Heavy- and light-chain changes in an antibody Fv against a DUF465 domain-containing protein from Alcanivorax

The target is a DUF465 domain-containing protein from Alcanivorax, possibly one domain of it: MLGENHSIHHEFPDLHEKIDLLSREDPVFREQILEHDKLDKQIRGLEMRESPVADAQMETMKHQRLQLKDHIYQRLMRTD
The starting antibody, with residues numbered sequentially along each chain: VH: QVQLVQSGAEVKKPGASVKVSCKASGYTFTNSVIHWVRQAPGQGLEYMGWIFPSSGTTNYAQKFQGRVTMTRDTSISTVYMEVRRLRSDDTAVYYCATSKKRDFVWGQGTLVTVSS VL: DIVMTQSPSSLSASVGDRVTITCRASQNIDDFLHWYQHEPGKAPKLLIYAATNLKGGVTSRFSGSGSGTDFTLTISTLQPEDFATYYCLQTLRLPLTFGGGTKVDIK

Here is the predicted structure of the unmutated complex.
Amino acid sequence: MLGENHSIHHEFPDLHEKIDLLSREDPVFREQILEHDKLDKQIRGLEMRESPVADAQMETMKHQRLQLKDHIYQRLMRTD
Amino acid sequence: QVQLVQSGAEVKKPGASVKVSCKASGYTFTNSVIHWVRQAPGQGLEYMGWIFPSSGTTNYAQKFQGRVTMTRDTSISTVYMEVRRLRSDDTAVYYCATSKKRDFVWGQGTLVTVSS
Amino acid sequence: DIVMTQSPSSLSASVGDRVTITCRASQNIDDFLHWYQHEPGKAPKLLIYAATNLKGGVTSRFSGSGSGTDFTLTISTLQPEDFATYYCLQTLRLPLTFGGGTKVDIK
Repeated sequence: MLGENHSIHHEFPDLHEKIDLLSREDPVFREQILEHDKLDKQIRGLEMRESPVADAQMETMKHQRLQLKDHIYQRLMRTD
Repeated sequence: QVQLVQSGAEVKKPGASVKVSCKASGYTFTNSVIHWVRQAPGQGLEYMGWIFPSSGTTNYAQKFQGRVTMTRDTSISTVYMEVRRLRSDDTAVYYCATSKKRDFVWGQGTLVTVSS
Repeated sequence: DIVMTQSPSSLSASVGDRVTITCRASQNIDDFLHWYQHEPGKAPKLLIYAATNLKGGVTSRFSGSGSGTDFTLTISTLQPEDFATYYCLQTLRLPLTFGGGTKVDIK
């Protein structure tokens, strides 16, 4: 059973064009996308195994992923 | 018009600190990253790091870790960059910049001179 | 960090000369390479973005080429206003890194 994909493109399906444009234009935004999606892949890998990581480490990783998603969302919603 | 206006030139002694301000206008301040870059006399451009004003999140280039602090005041659309324990090789023009359509909008620069 | 090696560090040239400046990246940066002109006392001015694209309002005497690791800025016919220092900048990865600069002086 595969863990659910939470990549930024999957989280914001209606914003693909803006995500791609901002990733080209803003190196901080691009690094946040890369970091988020790397972290998401790591979390999915751990959730799919029967050899779990300590609960505190997993919760920390999920917290970091959420913080990155929130920063990315704020950038996607700016009106300028 | 996106505009960044920086504080004026400063003269400091070695060991002191300097805090340069960068006031933003013409866009939504809290949604745009501010970068800092410097140029020492006769040298090239050197990247220092960035601040995201919404969260106050910062990232410093490794050379500047431990000596540089970036902060913001969202009520006046201003970021600050402070360099502590100044050395003579910190003499430079310091620039703030924010990205716009694959370019940066740059502040006018702030000369910081460190001399004994 | 991605190291940008720019050459030459300086050159002397006459009005009308063709000038070529190169940057080499320490790893593949695709087309995330930009060329800036810088005059003392002024902010850097973008000339070429994404390796090859002329910024709107910049004279067509400037052109950029290359991708991956090797990039070139060319000034086809040097003019008096082109005597400045030129920098490449990579924006693929943080920290952003500049080339060491090329000072173009009058001969």
Every structure described here is a model, and every verdict on binding is a prediction calculated from the modelled interface, not a measurement.

1. The first candidate makes two changes in the third CDR of the light chain, Leu92Tyr and Leu94Asp. In the parent sequence, Leu92 forms a backbone hydrogen bond to target Arg30. Leu94 lies against target Pro27, Val28 and Glu31 and also forms a backbone hydrogen bond to Glu31. The pair is predicted to be strongly deleterious, so the parent sequence stands. The model finds no dependable pose, so new contacts cannot be read. One likely factor is that a charged Asp94 gives up the apolar contact with Pro27 and Val28, though Leu92Tyr may share the blame.

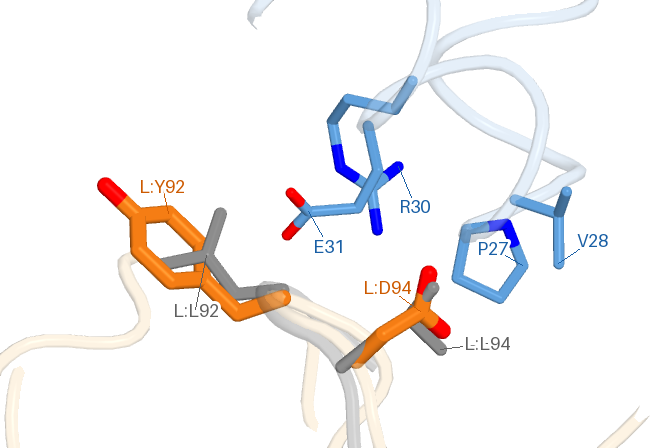
Old side chains are gray, new ones orange and target residues blue: light Leu92Tyr and Leu94Asp, laid onto the earlier pose, near target Pro27, Val28, Arg30 and Glu31. Here and below, any dashes link polar atoms that lie close in one sampled model; the text counts only contacts that most of the models share.

2. Next come two heavy-chain changes, Asn31Asp in the first CDR and Ser55Lys in the second. Asn31 forms a backbone hydrogen bond to target Arg75 and rests against Arg78, while Ser55 sits against target His71. This candidate is predicted to be strongly deleterious, and neither change is kept. Its placement on the target is uncertain. The earlier contacts do not explain the loss, since a negative Asp31 near two arginines might have been expected to help.

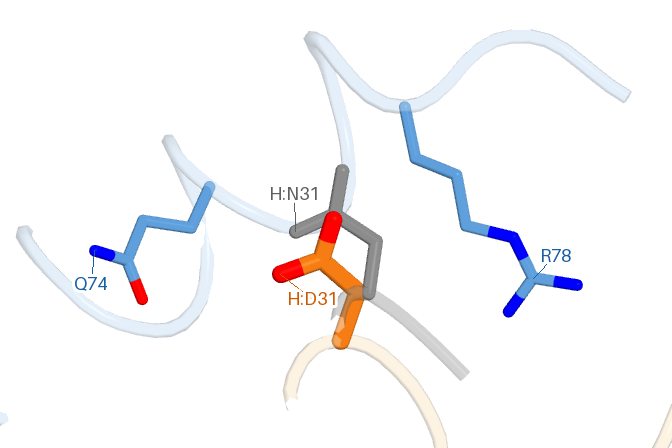
Heavy Asn31Asp beside target Gln74 and Arg78.

3. This candidate carries heavy Ser32Thr and Ser55His. Ser32, in the first CDR, has no steady contact with the target, and Ser55 touches His71. Together the changes are predicted to be neutral, and the parent sequence is retained. Thr32 now rests against target Arg78, and His55 hydrogen-bonds to target Asp70 and His71 while still lying against His71. Elsewhere on the heavy chain, Asn31 reaches Gln74 and Ser99 gains a backbone hydrogen bond to Arg78, but Phe52 loses its contact with Arg75. The gains and the loss may roughly offset each other.

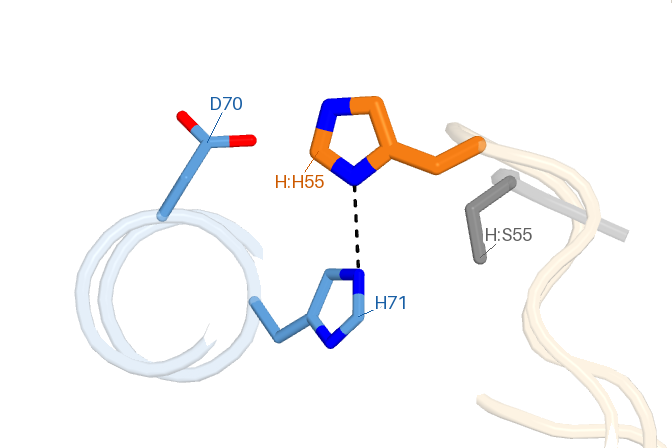
Heavy Ser55His with target Asp70 and His71.

4. Here heavy Val33Leu is paired with light Asp31Trp. Val33, in the first heavy CDR, lies against target Val28; Asp31, in the first light CDR, forms a salt bridge with target Arg24. The prediction is strongly deleterious, and the parent sequence is unchanged. No trustworthy pose emerges. Tryptophan has no negative charge to offer Arg24, which probably matters, but the contribution of Leu33 cannot be separated.

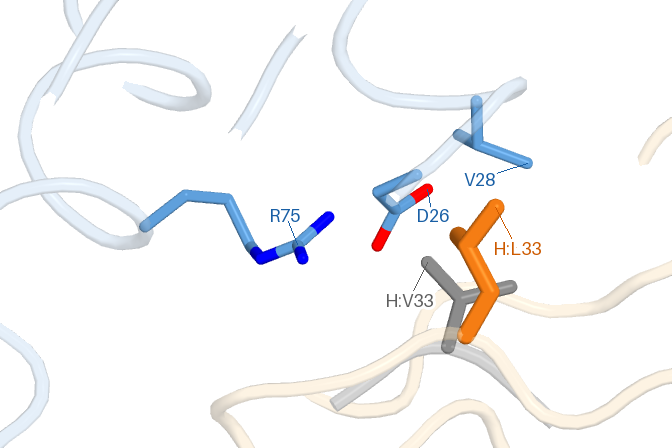
Heavy Val33Leu, laid onto the earlier pose, with target Asp26, Val28 and Arg75.

5. Heavy Ser55Ala and light Leu94Tyr are tried together. Ser55 touches target His71, and Leu94 holds its place against Pro27, Val28 and Glu31, with its backbone bonded to Glu31. This candidate is predicted to be strongly deleterious and is set aside. The model does not settle on a binding arrangement. Tyrosine is larger and more polar than leucine, so it may fit poorly against Pro27 and Val28; the pairing leaves this unproven.

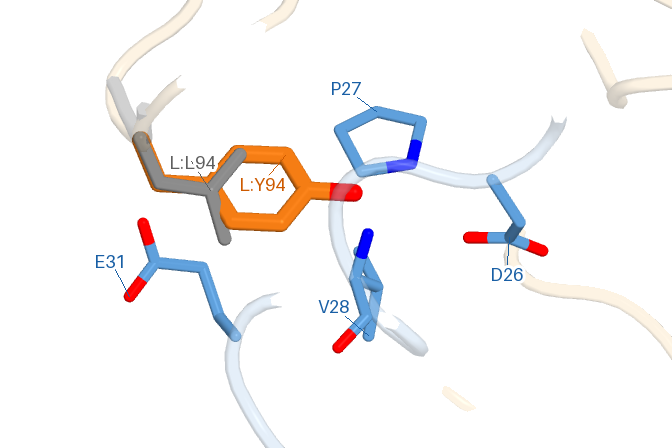
Light Leu94Tyr, laid onto the earlier pose, near target Asp26, Pro27, Val28 and Glu31.

6. Both changes now fall in the third heavy CDR: Ser99Asp and Arg102Gly. Ser99 makes only slight contact with target Glu25 and Asp26, and Arg102 only slight contact with Glu25. The pair is predicted to be deleterious, though less severely than the candidates before it that lost ground, and the parent sequence remains. The new pose is unreliable. A plausible reason is repulsion, because Asp99 brings a negative charge towards two acidic target residues.

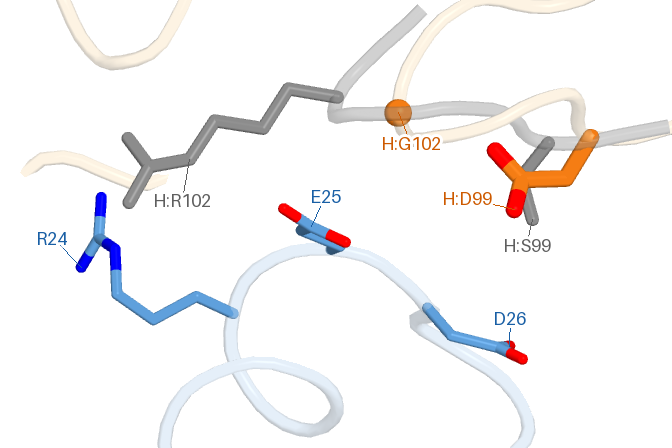
Heavy Ser99Asp and Arg102Gly around target Arg24, Glu25 and Asp26.

7. Heavy Tyr27Phe and Thr28Asn alter the start of the first CDR, where both original residues only graze target Asp80. The candidate is predicted to be neutral, and the parent sequence carries on without these changes. Phe27 still makes only slight contact with Asp80, whereas Asn28 gains a backbone hydrogen bond to it. Ser32 also gains a hydrogen bond to target Arg78, but Asn31 no longer rests against Arg78 and Phe52 leaves Arg75. Contacts seem to be exchanged here more than added.

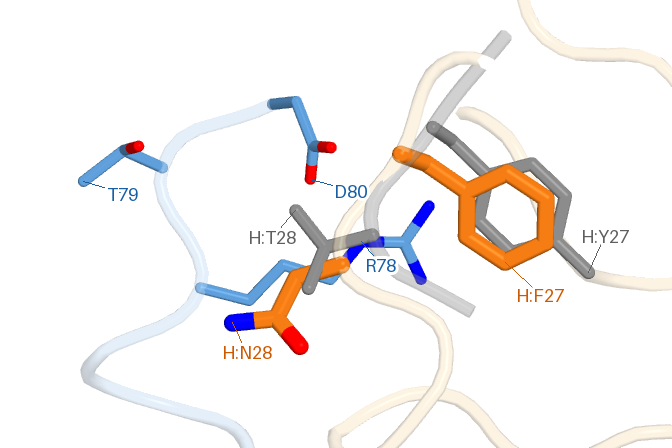
Heavy Tyr27Phe and Thr28Asn near target Arg78, Thr79 and Asp80.

8. Heavy His35Leu is combined with light Arg93His. His35 makes slight contact with target Val28, while Arg93, in the third light CDR, forms a salt bridge with target Glu31. Both changes are dropped, as the combination is predicted to be strongly deleterious. With no dependable pose, the new side chains cannot be placed. Histidine is shorter than arginine and usually carries less positive charge, so a weaker pairing with Glu31 is a reasonable suspicion.

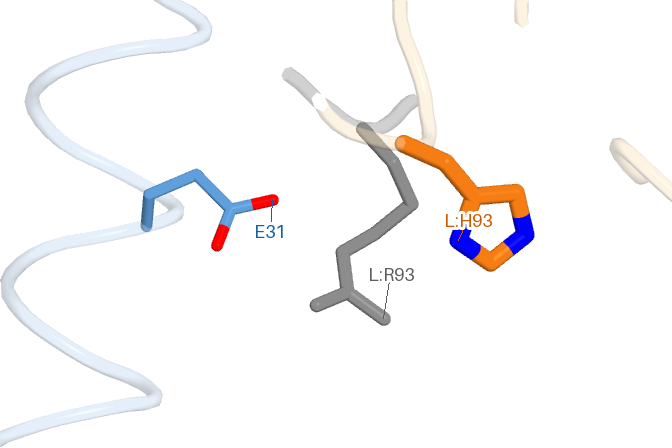
Light Arg93His, laid onto the earlier pose, facing target Glu31.

9. This candidate joins heavy Lys101Tyr to light Leu92Glu. Lys101, in the third heavy CDR, makes slight contact with target Glu25, and Leu92 bonds through its backbone to target Arg30. The result is predicted to be strongly deleterious, leaving the parent sequence as it was. The binding pose is again unclear. The contacts offer no good explanation: Glu92 would bring a negative charge near Arg30, which by itself looks favorable.

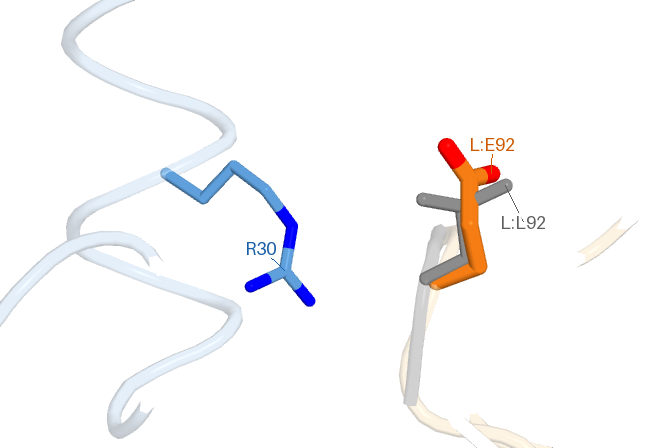
Light Leu92Glu, laid onto the earlier pose, beside target Arg30.

10. Heavy Tyr27Leu and light Asp31Asn come next. Tyr27 only grazes target Asp80, and Asp31 forms the salt bridge with target Arg24. The pair is predicted to be deleterious, and the parent sequence is kept. No confident new contacts can be described. Asparagine is close to aspartate in size but neutral, so the lost charge opposite Arg24 is a likely contributor, as it may be for tryptophan at the same position.

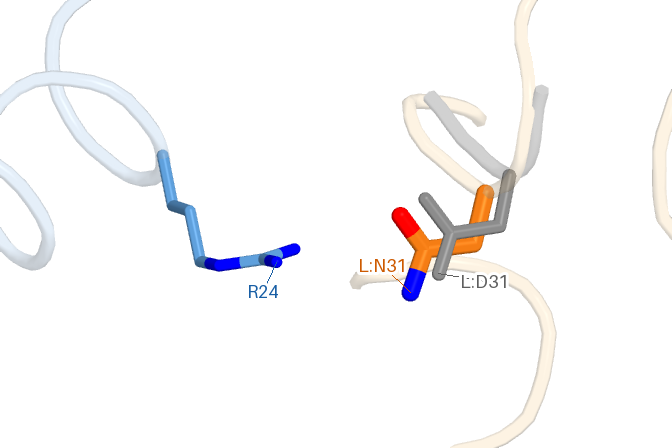
Light Asp31Asn next to target Arg24.

11. Two heavy-chain residues change, Asn31Ser in the first CDR and Phe52Leu in the second. Asn31 has its backbone hydrogen bond to target Arg75 and its contact with Arg78, and Phe52 lies against Arg75. This candidate is predicted to be beneficial, and both changes enter the new parent sequence. Ser31 rests against target Gln74 and Arg78, and Leu52 against His71. Around them, heavy Tyr27 packs against Arg78, Ser32 hydrogen-bonds to it, and Ser99 bonds to it through its backbone. The light Leu94 backbone bond to Glu31 disappears. The two smaller side chains may allow a closer fit around Arg78, but their separate effects are unknown.

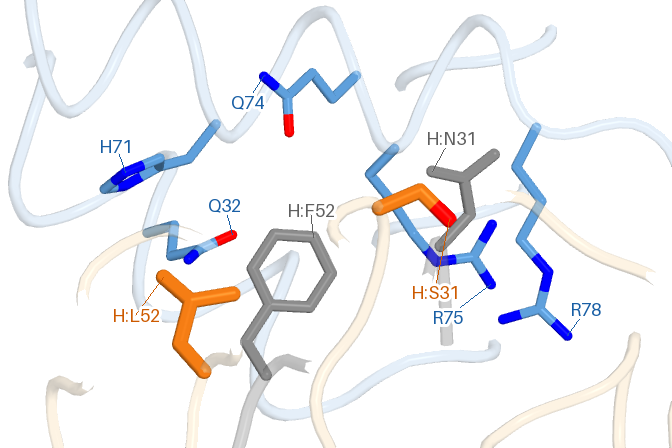
Heavy Asn31Ser and Phe52Leu among target Gln32, His71, Gln74, Arg75 and Arg78.

12. From this parent sequence, heavy Tyr27Phe is paired with light Phe32Val. Tyr27 now lies against target Arg78, and Phe32, in the first light CDR, covers target Arg24 and Arg30. The prediction is strongly deleterious, so neither change is adopted. Val32 keeps only slight contact with Arg24, and Phe27 only slight contact with Asp80. Heavy Ser31 trades its packing on Arg78 for a backbone hydrogen bond, heavy Lys100 leaves Asp80, and light Leu94 regains Pro27. Losing the broad aromatic surface over two arginines is the likelier cause, since Tyr27Phe was part of a neutral pair earlier.

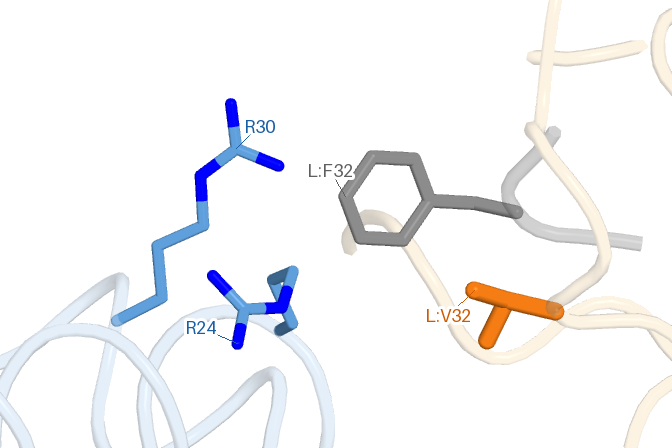
Light Phe32Val with target Arg24 and Arg30.

13. Heavy Leu52Ile and light Leu94Lys are introduced together. Leu52 rests against target His71, and Leu94 against Val28 and Glu31. The candidate is predicted to be strongly deleterious, and the parent sequence does not change. Its pose is too uncertain to interpret. Lysine could in principle attract Glu31, but its charge suits apolar Val28 poorly, which may outweigh that; Ile52 remains a possible contributor.

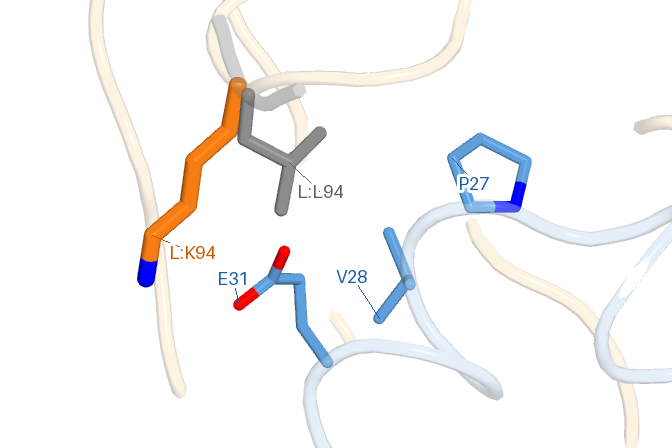
Light Leu94Lys, laid onto the earlier pose, near target Pro27, Val28 and Glu31.

14. Heavy Ser55Tyr and Ser99Leu modify the second and third CDRs. Ser55 now makes only slight contact with target His71, while Ser99 bonds through its backbone to Arg78. The pair is predicted to be beneficial, and both changes are carried forward. Tyr55 packs against target Gln67 and hydrogen-bonds to Asp70. Leu99 lies against Asp26 and keeps the backbone bond to Arg78. Heavy Arg102 gains a salt bridge with Glu25, while Lys100 loses its contact with Asp80. Tyrosine's larger, still polar side chain probably accounts for the new contacts at 55, though the overall gain cannot be assigned to one change.

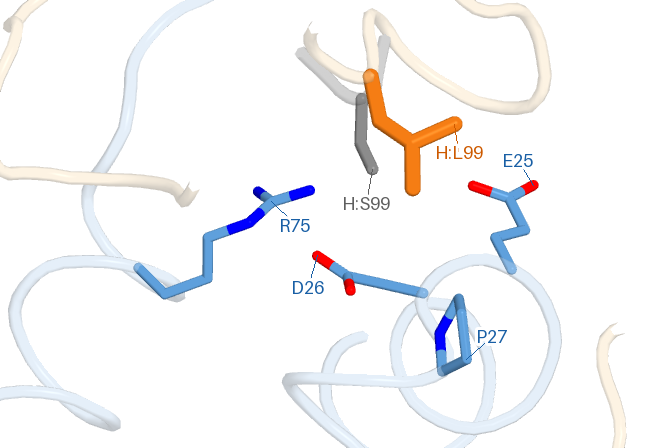
Heavy Ser99Leu close to target Glu25, Asp26, Pro27 and Arg75.

15. The next candidate has heavy Ser31Arg and light Leu96Asn. Ser31 sits against target Arg78, and Leu96, in the third light CDR, against target Pro27. It is predicted to be strongly deleterious, and the parent sequence is left intact. The model offers no firm pose. Replacing apolar leucine with polar asparagine probably weakens the contact with Pro27, but Arg31 may also do harm.

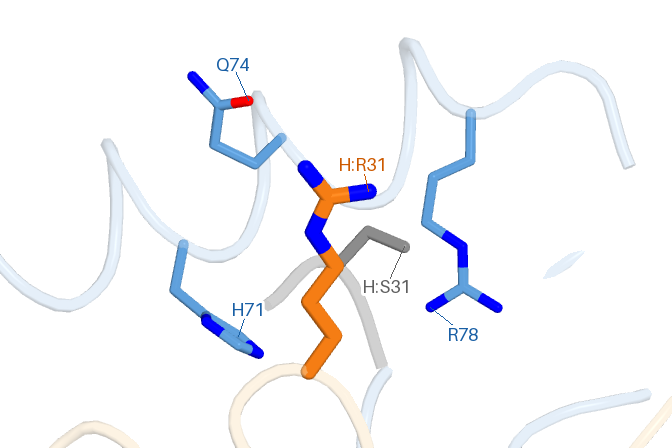
Heavy Ser31Arg near target His71, Gln74 and Arg78.

16. Heavy Ser32Thr is tested with light Leu92Met. Ser32 hydrogen-bonds to target Arg78, and Leu92 forms its backbone bond to Arg30. The outcome is predicted to be neutral, so the parent sequence is retained. Thr32 loses the hydrogen bond and only grazes Asp26, His71, Arg75 and Arg78. Met92 preserves the bond to Arg30, plausibly because that bond comes from the backbone and methionine is also apolar.

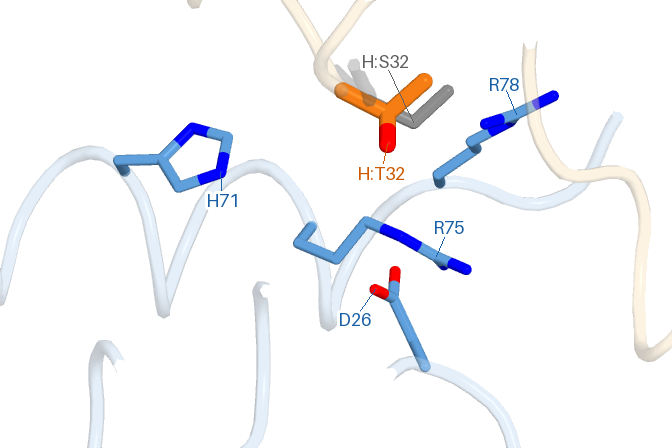
Heavy Ser32Thr amid target Asp26, His71, Arg75 and Arg78.

17. Heavy Ser32Tyr is joined by Arg102Ser. Ser32 hydrogen-bonds to target Arg78, and Arg102 forms the salt bridge with target Glu25. The candidate is predicted to be beneficial, and both changes are accepted. Tyr32 packs against Arg75 and Arg78, and its side chain hydrogen-bonds to Asp80, including that residue's backbone. Heavy Thr28 now also packs on Arg78 and hydrogen-bonds to Asp80. In exchange, Ser102 only grazes Glu25, and Leu99 loses its backbone bond to Arg78. The larger aromatic, polar side chain at 32 likely compensates for the lost salt bridge.

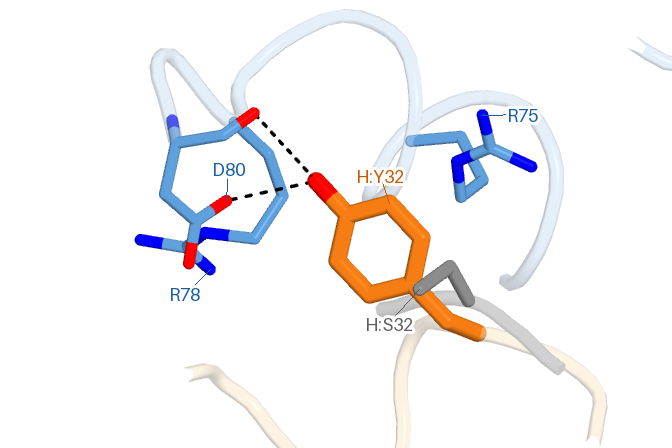
Heavy Ser32Tyr with target Arg75, Arg78 and Asp80.

The candidate with Ser32Tyr and Arg102Ser is the best overall. It differs from the start by heavy Asn31Ser, Ser32Tyr, Phe52Leu, Ser55Tyr, Ser99Leu and Arg102Ser, which together are predicted to be strongly beneficial. Confidence in its modelled interface is moderate.

The final antibody sequence: VH: QVQLVQSGAEVKKPGASVKVSCKASGYTFTSYVIHWVRQAPGQGLEYMGWILPSYGTTNYAQKFQGRVTMTRDTSISTVYMEVRRLRSDDTAVYYCATLKKSDFVWGQGTLVTVSS VL: DIVMTQSPSSLSASVGDRVTITCRASQNIDDFLHWYQHEPGKAPKLLIYAATNLKGGVTSRFSGSGSGTDFTLTISTLQPEDFATYYCLQTLRLPLTFGGGTKVDIK

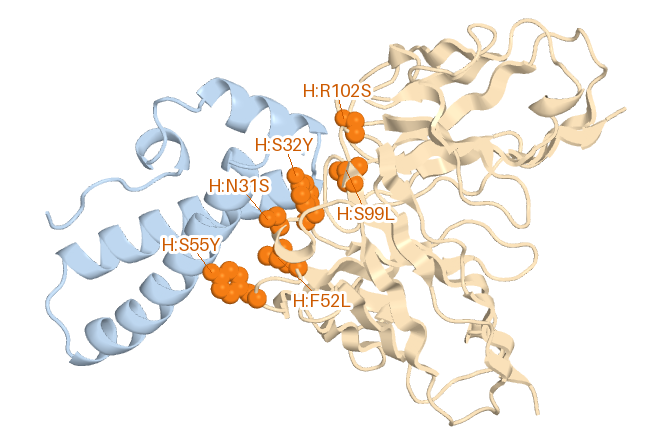
The whole final complex, with the target pale blue, the antibody pale orange, and the side chains that differ from the start as orange spheres.

On the light chain, the predictions favor leaving the original contacts alone. Position 31 wants a negative charge for target Arg24: both neutral replacements accompany losses. Position 32 favors an aromatic ring over Arg24 and Arg30. Position 94 favors leucine against Val28 and Glu31, with aspartate, tyrosine and lysine all appearing in failed pairs. Leu96 suits Pro27, and position 92 tolerates methionine while its backbone holds Arg30. Arg93 is best kept, although its salt bridge with Glu31 is not among the final contacts.

On the heavy chain, tyrosine is favored at 32, where it meets Arg75, Arg78 and Asp80, and at 55, where it meets Gln67 and Asp70. Threonine at 32 and histidine at 55 occur only in neutral pairs. Small serine at 31 and apolar leucine at 52 improve the design together, so neither can claim the gain alone. Val33 and Trp50 both hold Val28, and Val33 is best left alone, since its one replacement came in a failed pair. Leucine at 99 suits the edge near Asp26, whereas aspartate there risks repulsion from nearby acids. Arg102 appears dispensable once Tyr32 is present.

What to avoid, on these predictions, is charge or extra bulk at light 94, loss of the negative charge at light 31, and loss of the ring at light 32. Because every candidate combined two changes, these lessons are best treated as leads, and testing the changes singly would sharpen them.